The target is an anti-sigma factor antagonist from Halodesulfovibrio.

Target sequence: MKVTFEKKGVVGMLHADGSLDASTAQQFEVLCMEHIDEMALKIVINFEKVSYISSAGLRSILILMKKVKMKQGELVFANLSSTVYDVFKISGFISILRIEDSLQDAITSLEA

Starting minibinder: NEEEEEEEEEEELIDEIIEVRARVRRIADDEKREKLLGMLKQILQGIVDGDIPLEELEEAAEKIEAELR

In silico complex, binder last:
């Protein structure tokens, strides 16, 4: 699991690359929070290169949402594959997540 | 310490909610299934918001589990 960061205006973008499973979920959470602690409170996570998510990955997503909210930040997910989107839908996470189809839509939603 | 124990308890609750939801989805009765799914959504939102004591969230999860028996 790799997470890279870039900033576009006031929005911080995290690019996740790899599967979110029991072996990678903690690393994903730690890497995201390291960048979040150093960047703006408006965050997009790009899931374009995230092909799979397990129940352990779902747990890390929820924890990440909570930690960002504790900092009074905003978190939006973008570029979900149909596979990952279906996992979020089945798990009920779709009703509590902010999801946009593209990075640009996610950035626009945070700048409004 | 108490913060680490509370985080571990919260993580256990999250795992429980994910598993319980899988069981609730299999309920044949549409009204019961949608009611319990709504309760699970409220628990997930409460975890994210952090404004409800963990013990209350755990009690809500136990009520849902009781309905599965």
């Amino acid at each position: 699991m790799k997470v890279t960061f870039e900033k576009k205006g006031v929005v911080g973008m995290l690019h996740a690359d790899g599967s979110l499973d029991a072996s990678t979920a903690q690393q994903f959470e730690v890497l995201c929070m390291e960048h979040i602690d150093e960047m703006a409170l408006k965050i997009v996570i790009n899931f374009e290169k995230v092909s799979y998510i397990s129940s352990a990955g779902l747990r890390s997503i929820l924890i990440l949402m909570k930690k960002v909210k504790m900092k009074q930040g905003e978190l939006v997910f973008a570029n979900l594959s149909s596979t990952v989107y279906d996992v979020f839908k089945i798990s009920g996470f779709i009703s509590i997540l902010r999801i946009e189809d593209s990075l640009q839509d996610a950035i626009t939603s945070l700048e409004a | 310490n108490e913060e680490e124990e509370e985080e571990e308890e919260e993580e256990e609750l999250i795992d429980e909610i994910i598993e319980v939801r899988a069981r609730v989805r299999r309920i044949a009765d549409d009204e019961k299934r949608e009611k319990l799914l709504g309760m699970l959504k409220q628990i997930l939102q409460g975890i994210v918001d952090g404004d409800i004591p963990l013990e209350e969230l755990e009690e809500a999860a136990e009520k849902i589990e009781a309905e599965l028996r």

All structures and binding effects here are computed, not measured, and may be mistaken.

Judge the variant with valine in place of the binder's Ile14, a first-helix residue lying against target Arg59 and Leu62: does binding drop?

Result: No, predicted binding holds steady. Valine reaches both partners despite being one carbon smaller. The starting design stays.

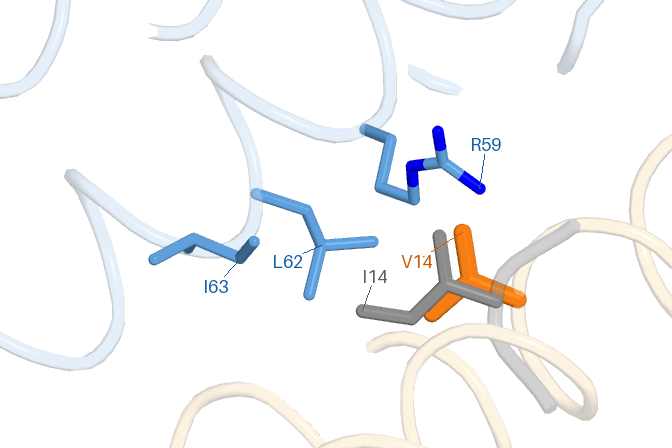
Valine in place of Ile14 near target Arg59, Leu62 and Ile63, with old side chains gray, new ones orange and target residues blue. Dashes in these pictures mark polar contacts in a single prediction; the description keeps to bonds found in a majority of the models.

Is it harmful or helpful to put glutamine in place of both Glu10 and Ile14, and tryptophan in place of second-helix Ile47? Glu10 forms a salt bridge with target Lys66, and both isoleucines touch target Leu62.

Result: Very harmful, the prediction suggests, with no reliable bound arrangement. Lost charge, added polarity or extra bulk could each be responsible.

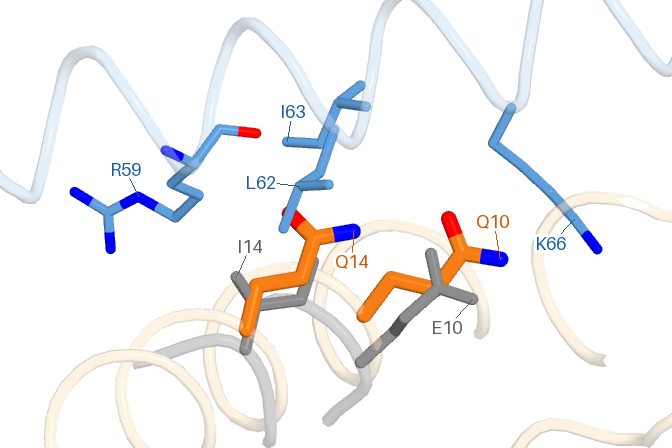
Glutamine in place of Ile14 and Glu10, near target Arg59, Leu62, Ile63 and Lys66.

How is recognition affected by glutamate in place of Ile14 and glutamine in place of Asp15? Both original residues touch target Arg59, Asp15 through a salt bridge.

Result: Predicted recognition suffers badly, and the binder's placement becomes uncertain. A charge beside the target's oily Leu62 may be costly, as may losing the bridge.

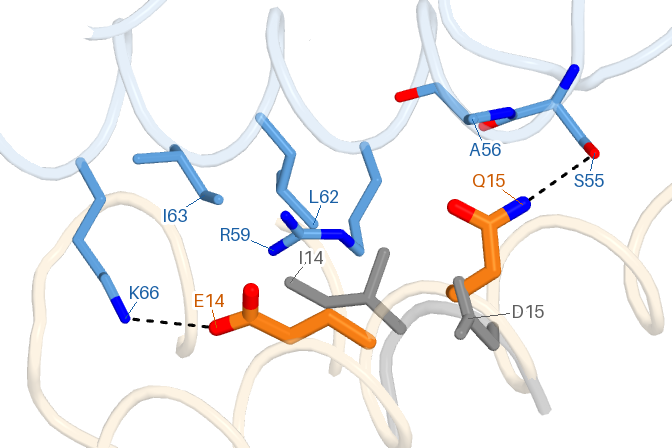
Glutamate in place of Ile14 and glutamine in place of Asp15, near target Arg59, Leu62 and Ile63.

Judge leucine in place of Ile14 with tryptophan in place of Asp49, the second-helix salt-bridge partner of target Lys69: does binding drop?

Result: Yes, predicted binding drops, and no dependable complex emerges. Leucine stays hydrophobic but branches differently, while tryptophan removes a charge pair. Either could matter.

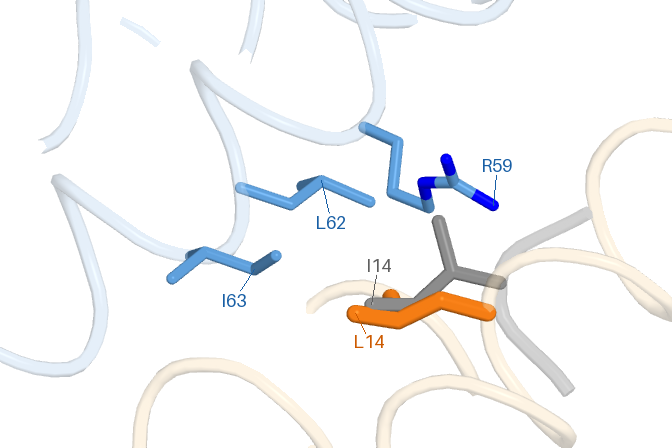
Leucine in place of Ile14, near target Arg59, Leu62 and Ile63.

Is this set harmful or helpful: methionine in place of Glu10, glutamine in place of Glu11, isoleucine in place of Arg25 and alanine in place of Val48? On the target, Glu10 pairs with Lys66, Glu11 touches Arg59 and Ile63, Arg25 touches Ile90, and Val48 meets Leu62 and Met65.

Result: Neither, apparently, as predicted binding hardly moves. Met10 grazes target Arg59, Gln11 rests against it, and Ile25 finds no lasting partner. Ala48 keeps target Met65 and gains a backbone-to-backbone hydrogen bond with Lys66. Glu10's salt bridge seems dispensable in this combination, but the set is not kept.

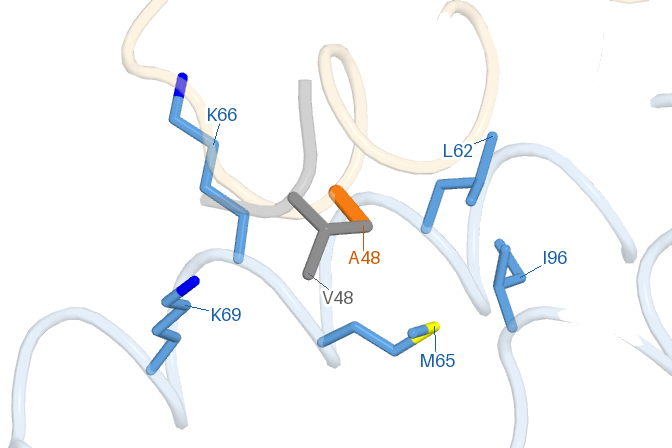
Alanine in place of Val48, near target Leu62, Met65 and Lys66.

What happens to recognition with arginine in place of Lys35, a second-helix residue without regular target contact?

Result: Predicted recognition looks essentially the same. Arginine keeps the positive charge and likewise finds no steady partner.

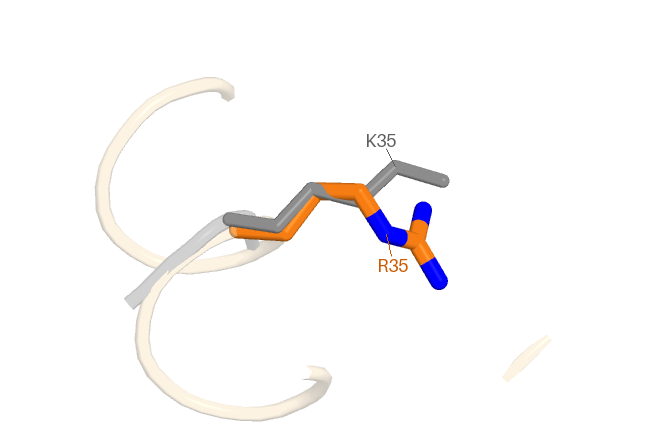
Arginine in place of Lys35, with no target residue close enough to draw.

Judge arginine in place of Glu10, tyrosine in place of Ile14 and leucine in place of Val48: does binding drop? Glu10 pairs with target Lys66, while the other two share target Leu62.

Result: Yes, predicted binding drops sharply, leaving no trustworthy arrangement. Charge repulsion from target Lys66 and crowding around Leu62 are both plausible. The starting design remains the best design so far.

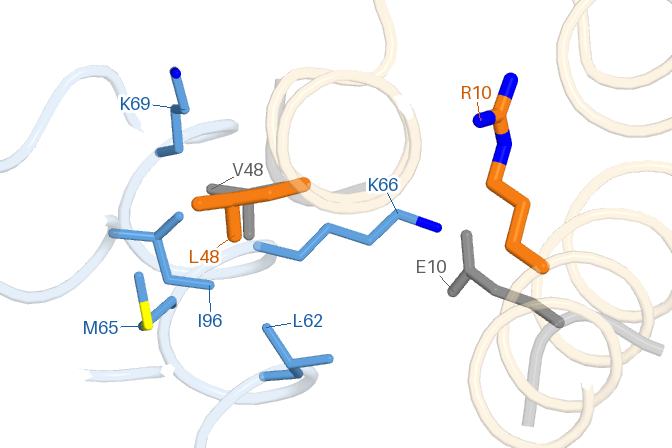
Leucine in place of Val48 and arginine in place of Glu10, near target Leu62, Met65 and Lys66.

Is tyrosine in place of Leu44 harmful or helpful? This second-helix leucine rests on target Phe93 and Ile96.

Result: Very helpful, by prediction, and this becomes the best design so far. Tyr44 keeps both partners, adds target Leu62 and Gly92, and hydrogen-bonds to the backbone of Ser91. Its ring probably covers the hydrophobic patch more fully, while its hydroxyl can satisfy a polar group at the edge. The first helix's contacts shift too: Ile18 gains target Ser55 and Arg59, while Arg21 gains Leu58 but loses Gly92 and its bond to Ile90.

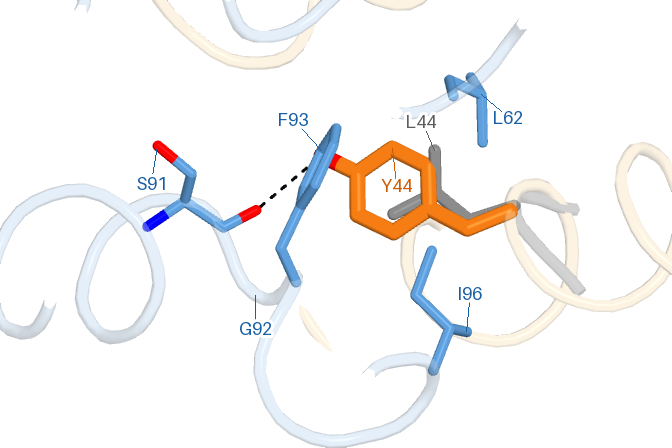
Tyrosine in place of Leu44, near target Leu62, Ser91, Gly92, Phe93 and Ile96.

How does recognition respond to histidine in place of Lys41, a second-helix residue now lying against target Gly92?

Result: Predicted recognition suffers badly. His41 only brushes target Gly92, Ser95 and Ile96. Lysine's reach or charge may matter, though the contacts alone do not explain so large a loss.

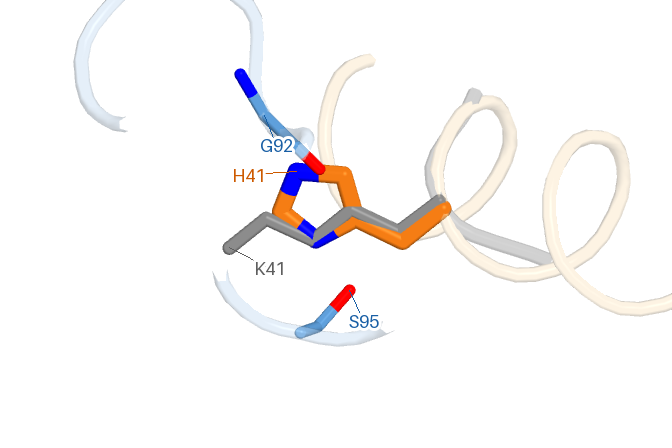
Histidine in place of Lys41, near target Gly92 and Ser95.

Judge histidine in place of Arg21 with tyrosine in place of Ile47: does binding drop? Arg21 hydrogen-bonds to target Ser55 and touches Leu58 and Ser91, while Ile47 touches target Leu62.

Result: Yes, predicted binding falls steeply. His21 retains only target Ser91, bonding to its backbone, and Tyr47 spreads across Leu62, Ile63 and Lys66. Meanwhile, binder Ile14 loses target Leu62, Ile18 loses Phe93, and Glu11 approaches the similarly charged target Glu29. The pair may displace the first helix.

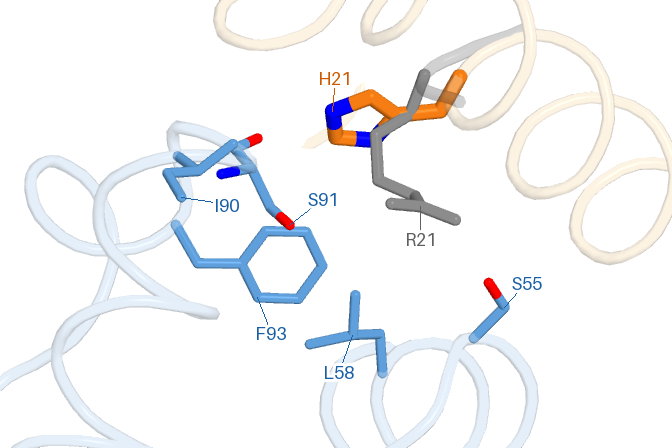
Histidine in place of Arg21, near target Ser55, Leu58 and Ser91.

Is valine in place of Ile18, with phenylalanine in place of Tyr44, harmful or helpful? First-helix Ile18 touches target Ser55, Leu58, Arg59 and Phe93, while Tyr44 covers the Phe93 patch and bonds to Ser91.

Result: Very harmful in the prediction, with no convincing complex. Phenylalanine lacks the hydroxyl and valine offers less packing surface, but their effects cannot be separated.

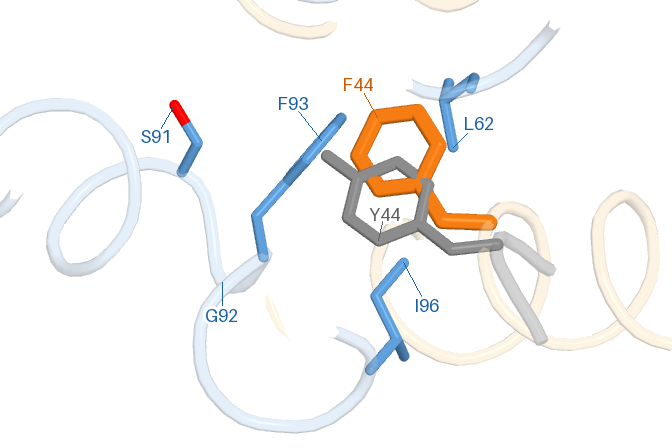
Phenylalanine in place of Tyr44, near target Leu62, Ser91 and Phe93.

What is the effect on recognition of arginine in place of Glu11 and isoleucine in place of Val48? Glu11 currently forms a salt bridge with target Arg59, and Val48 touches target Met65 and Lys69.

Result: Predicted recognition improves, and both mutations carry forward. Arg11 pairs with target Glu29 and lies along Arg59 and Ile63, despite the nearby positive charges of Arg59 and Lys67. Ile48 reaches target Leu62, Met65 and Ile96. The new bridge, fuller hydrophobic packing or both may outweigh Ile18's loss of several contacts.

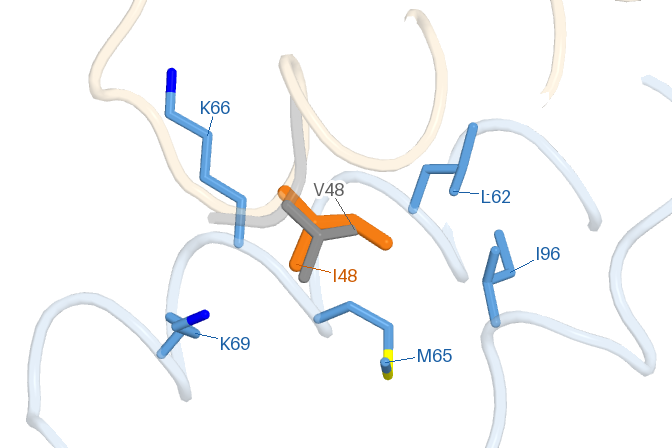
Isoleucine in place of Val48, near target Leu62, Met65 and Ile96.

Judge valine in place of Ile14 in the best design so far, where isoleucine touches target Arg59, Leu62 and Ile63: does binding drop?

Result: Yes, predicted binding drops. Valine keeps the first two partners but misses Ile63. The starting isoleucine lacked that contact, which may explain why the same mutation cost nothing there.

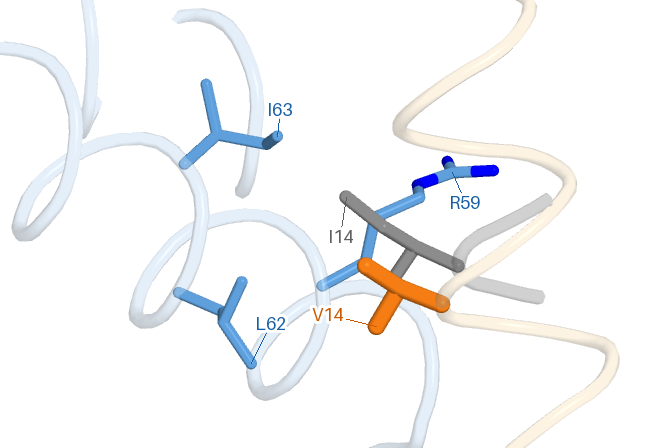
Valine in place of Ile14, near target Arg59, Leu62 and Ile63.

Is it harmful or helpful to put arginine in place of Glu8, phenylalanine in place of Arg21 and asparagine in place of third-helix Ala61? Only Arg21 steadily engages the target, now bonding to the Ile90 backbone and touching Ser91 and Gly92.

Result: Helpful, the prediction suggests, and all three are kept. Phe21 rests on those same target residues without the hydrogen bond, while binder Lys41 loses target Ser95 and Ile96. A flat ring may suit the exposed backbone around Gly92. Arg8 and Asn61 make no lasting contact, though indirect contributions remain possible.

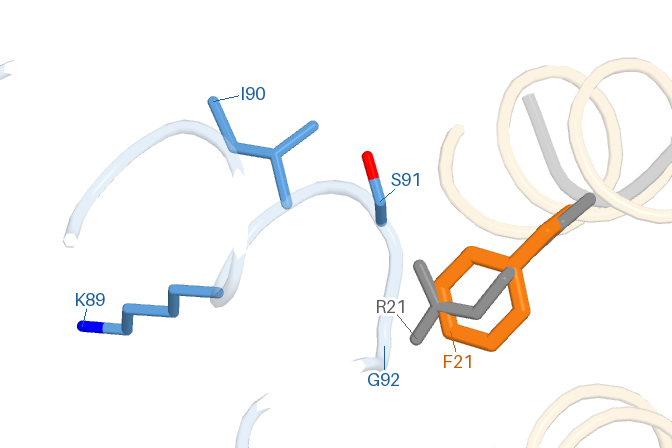
Phenylalanine in place of Arg21, near target Ile90, Ser91 and Gly92.

How does recognition fare with serine in place of Gly50, a binder loop residue that grazes target Lys66?

Result: Predicted recognition looks essentially unchanged. Serine only skims target Lys66 and Met70, probably too lightly to matter. Glycine stays.

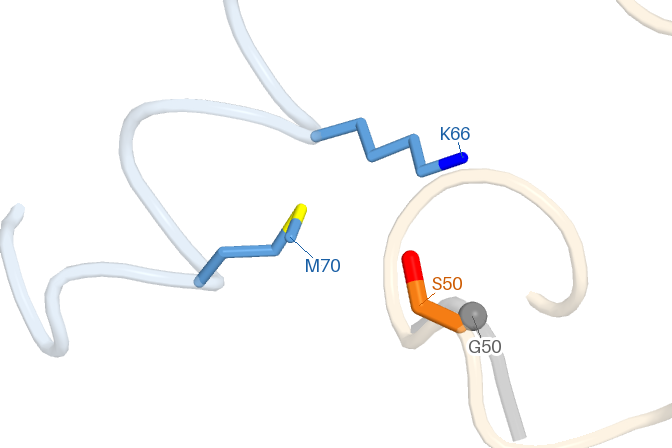
Serine in place of Gly50, near target Lys66 and Met70.

Judge tyrosine in place of Glu6, leucine in place of Ile18, leucine in place of Gln45 and glycine in place of Lys63: does binding drop? Ile18 touches target Leu58, Gln45 brushes target Lys69 and Ile96, and the others have no steady partners.

Result: No, predicted binding climbs, and all four are kept. Tyr6 hydrogen-bonds to target Lys66, Leu18 touches Leu58 and Phe93, and Leu45 settles on Ile96. Third-helix Gly63 makes no regular contact, while Phe21 loses target Ile90 and Ile48 loses Ile96. Broader hydrophobic coverage and the new bond may both contribute.

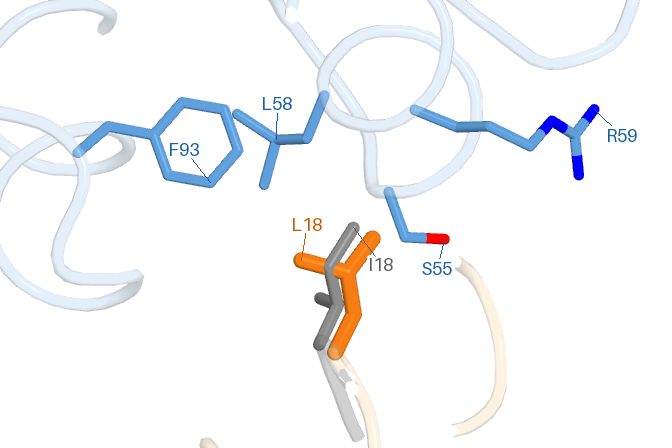
Leucine in place of Ile18, near target Leu58 and Phe93.

This variant is the best overall, with a confidently modelled interface and far better predicted binding than the start.

Final sequence: NEEEEYEREERELIDEILEVFARVRRIADDEKREKLLGMLKQIYLGIIDGDIPLEELEEANEGIEAELR

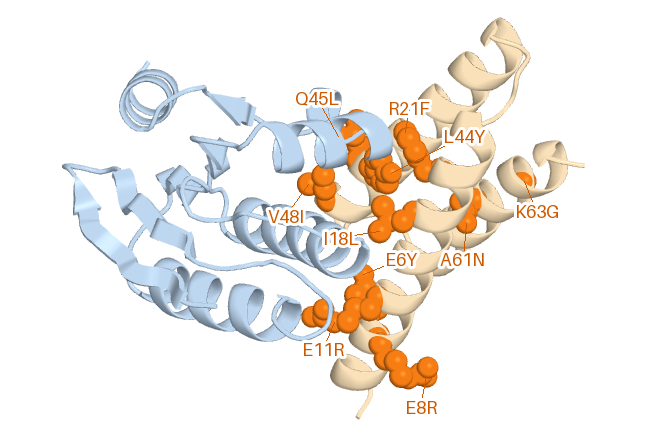
The whole final complex, with the target pale blue, the binder pale orange and side chains that differ from the start as orange spheres.

The predictions favor a binder whose first two helices cover the target's hydrophobic Leu58, Leu62, Ile63, Met65, Phe93 and Ile96. Single mutations give the clearest support for three binder residues: Tyr44 for packing and a backbone hydrogen bond, Ile14 for its reach, and Lys41 rather than histidine beside target Gly92. Support for aliphatic Leu18, Leu45 and Ile48, and for aromatic Phe21, comes only from combinations.

Around this core, the favored design pairs binder Glu10, Asp15 and Asp49 with target Lys66, Arg59 and Lys69, respectively, and binder Arg11 with target Glu29. Binder Tyr6 and Arg25 add hydrogen bonds.

The predictions discourage shortening binder position 14 once it reaches target Ile63. More tentatively, since other mutations accompanied them, they argue against polar or bulky residues at 14, large rings at 47 or 49, histidine at 21, and removing Tyr44's hydroxyl.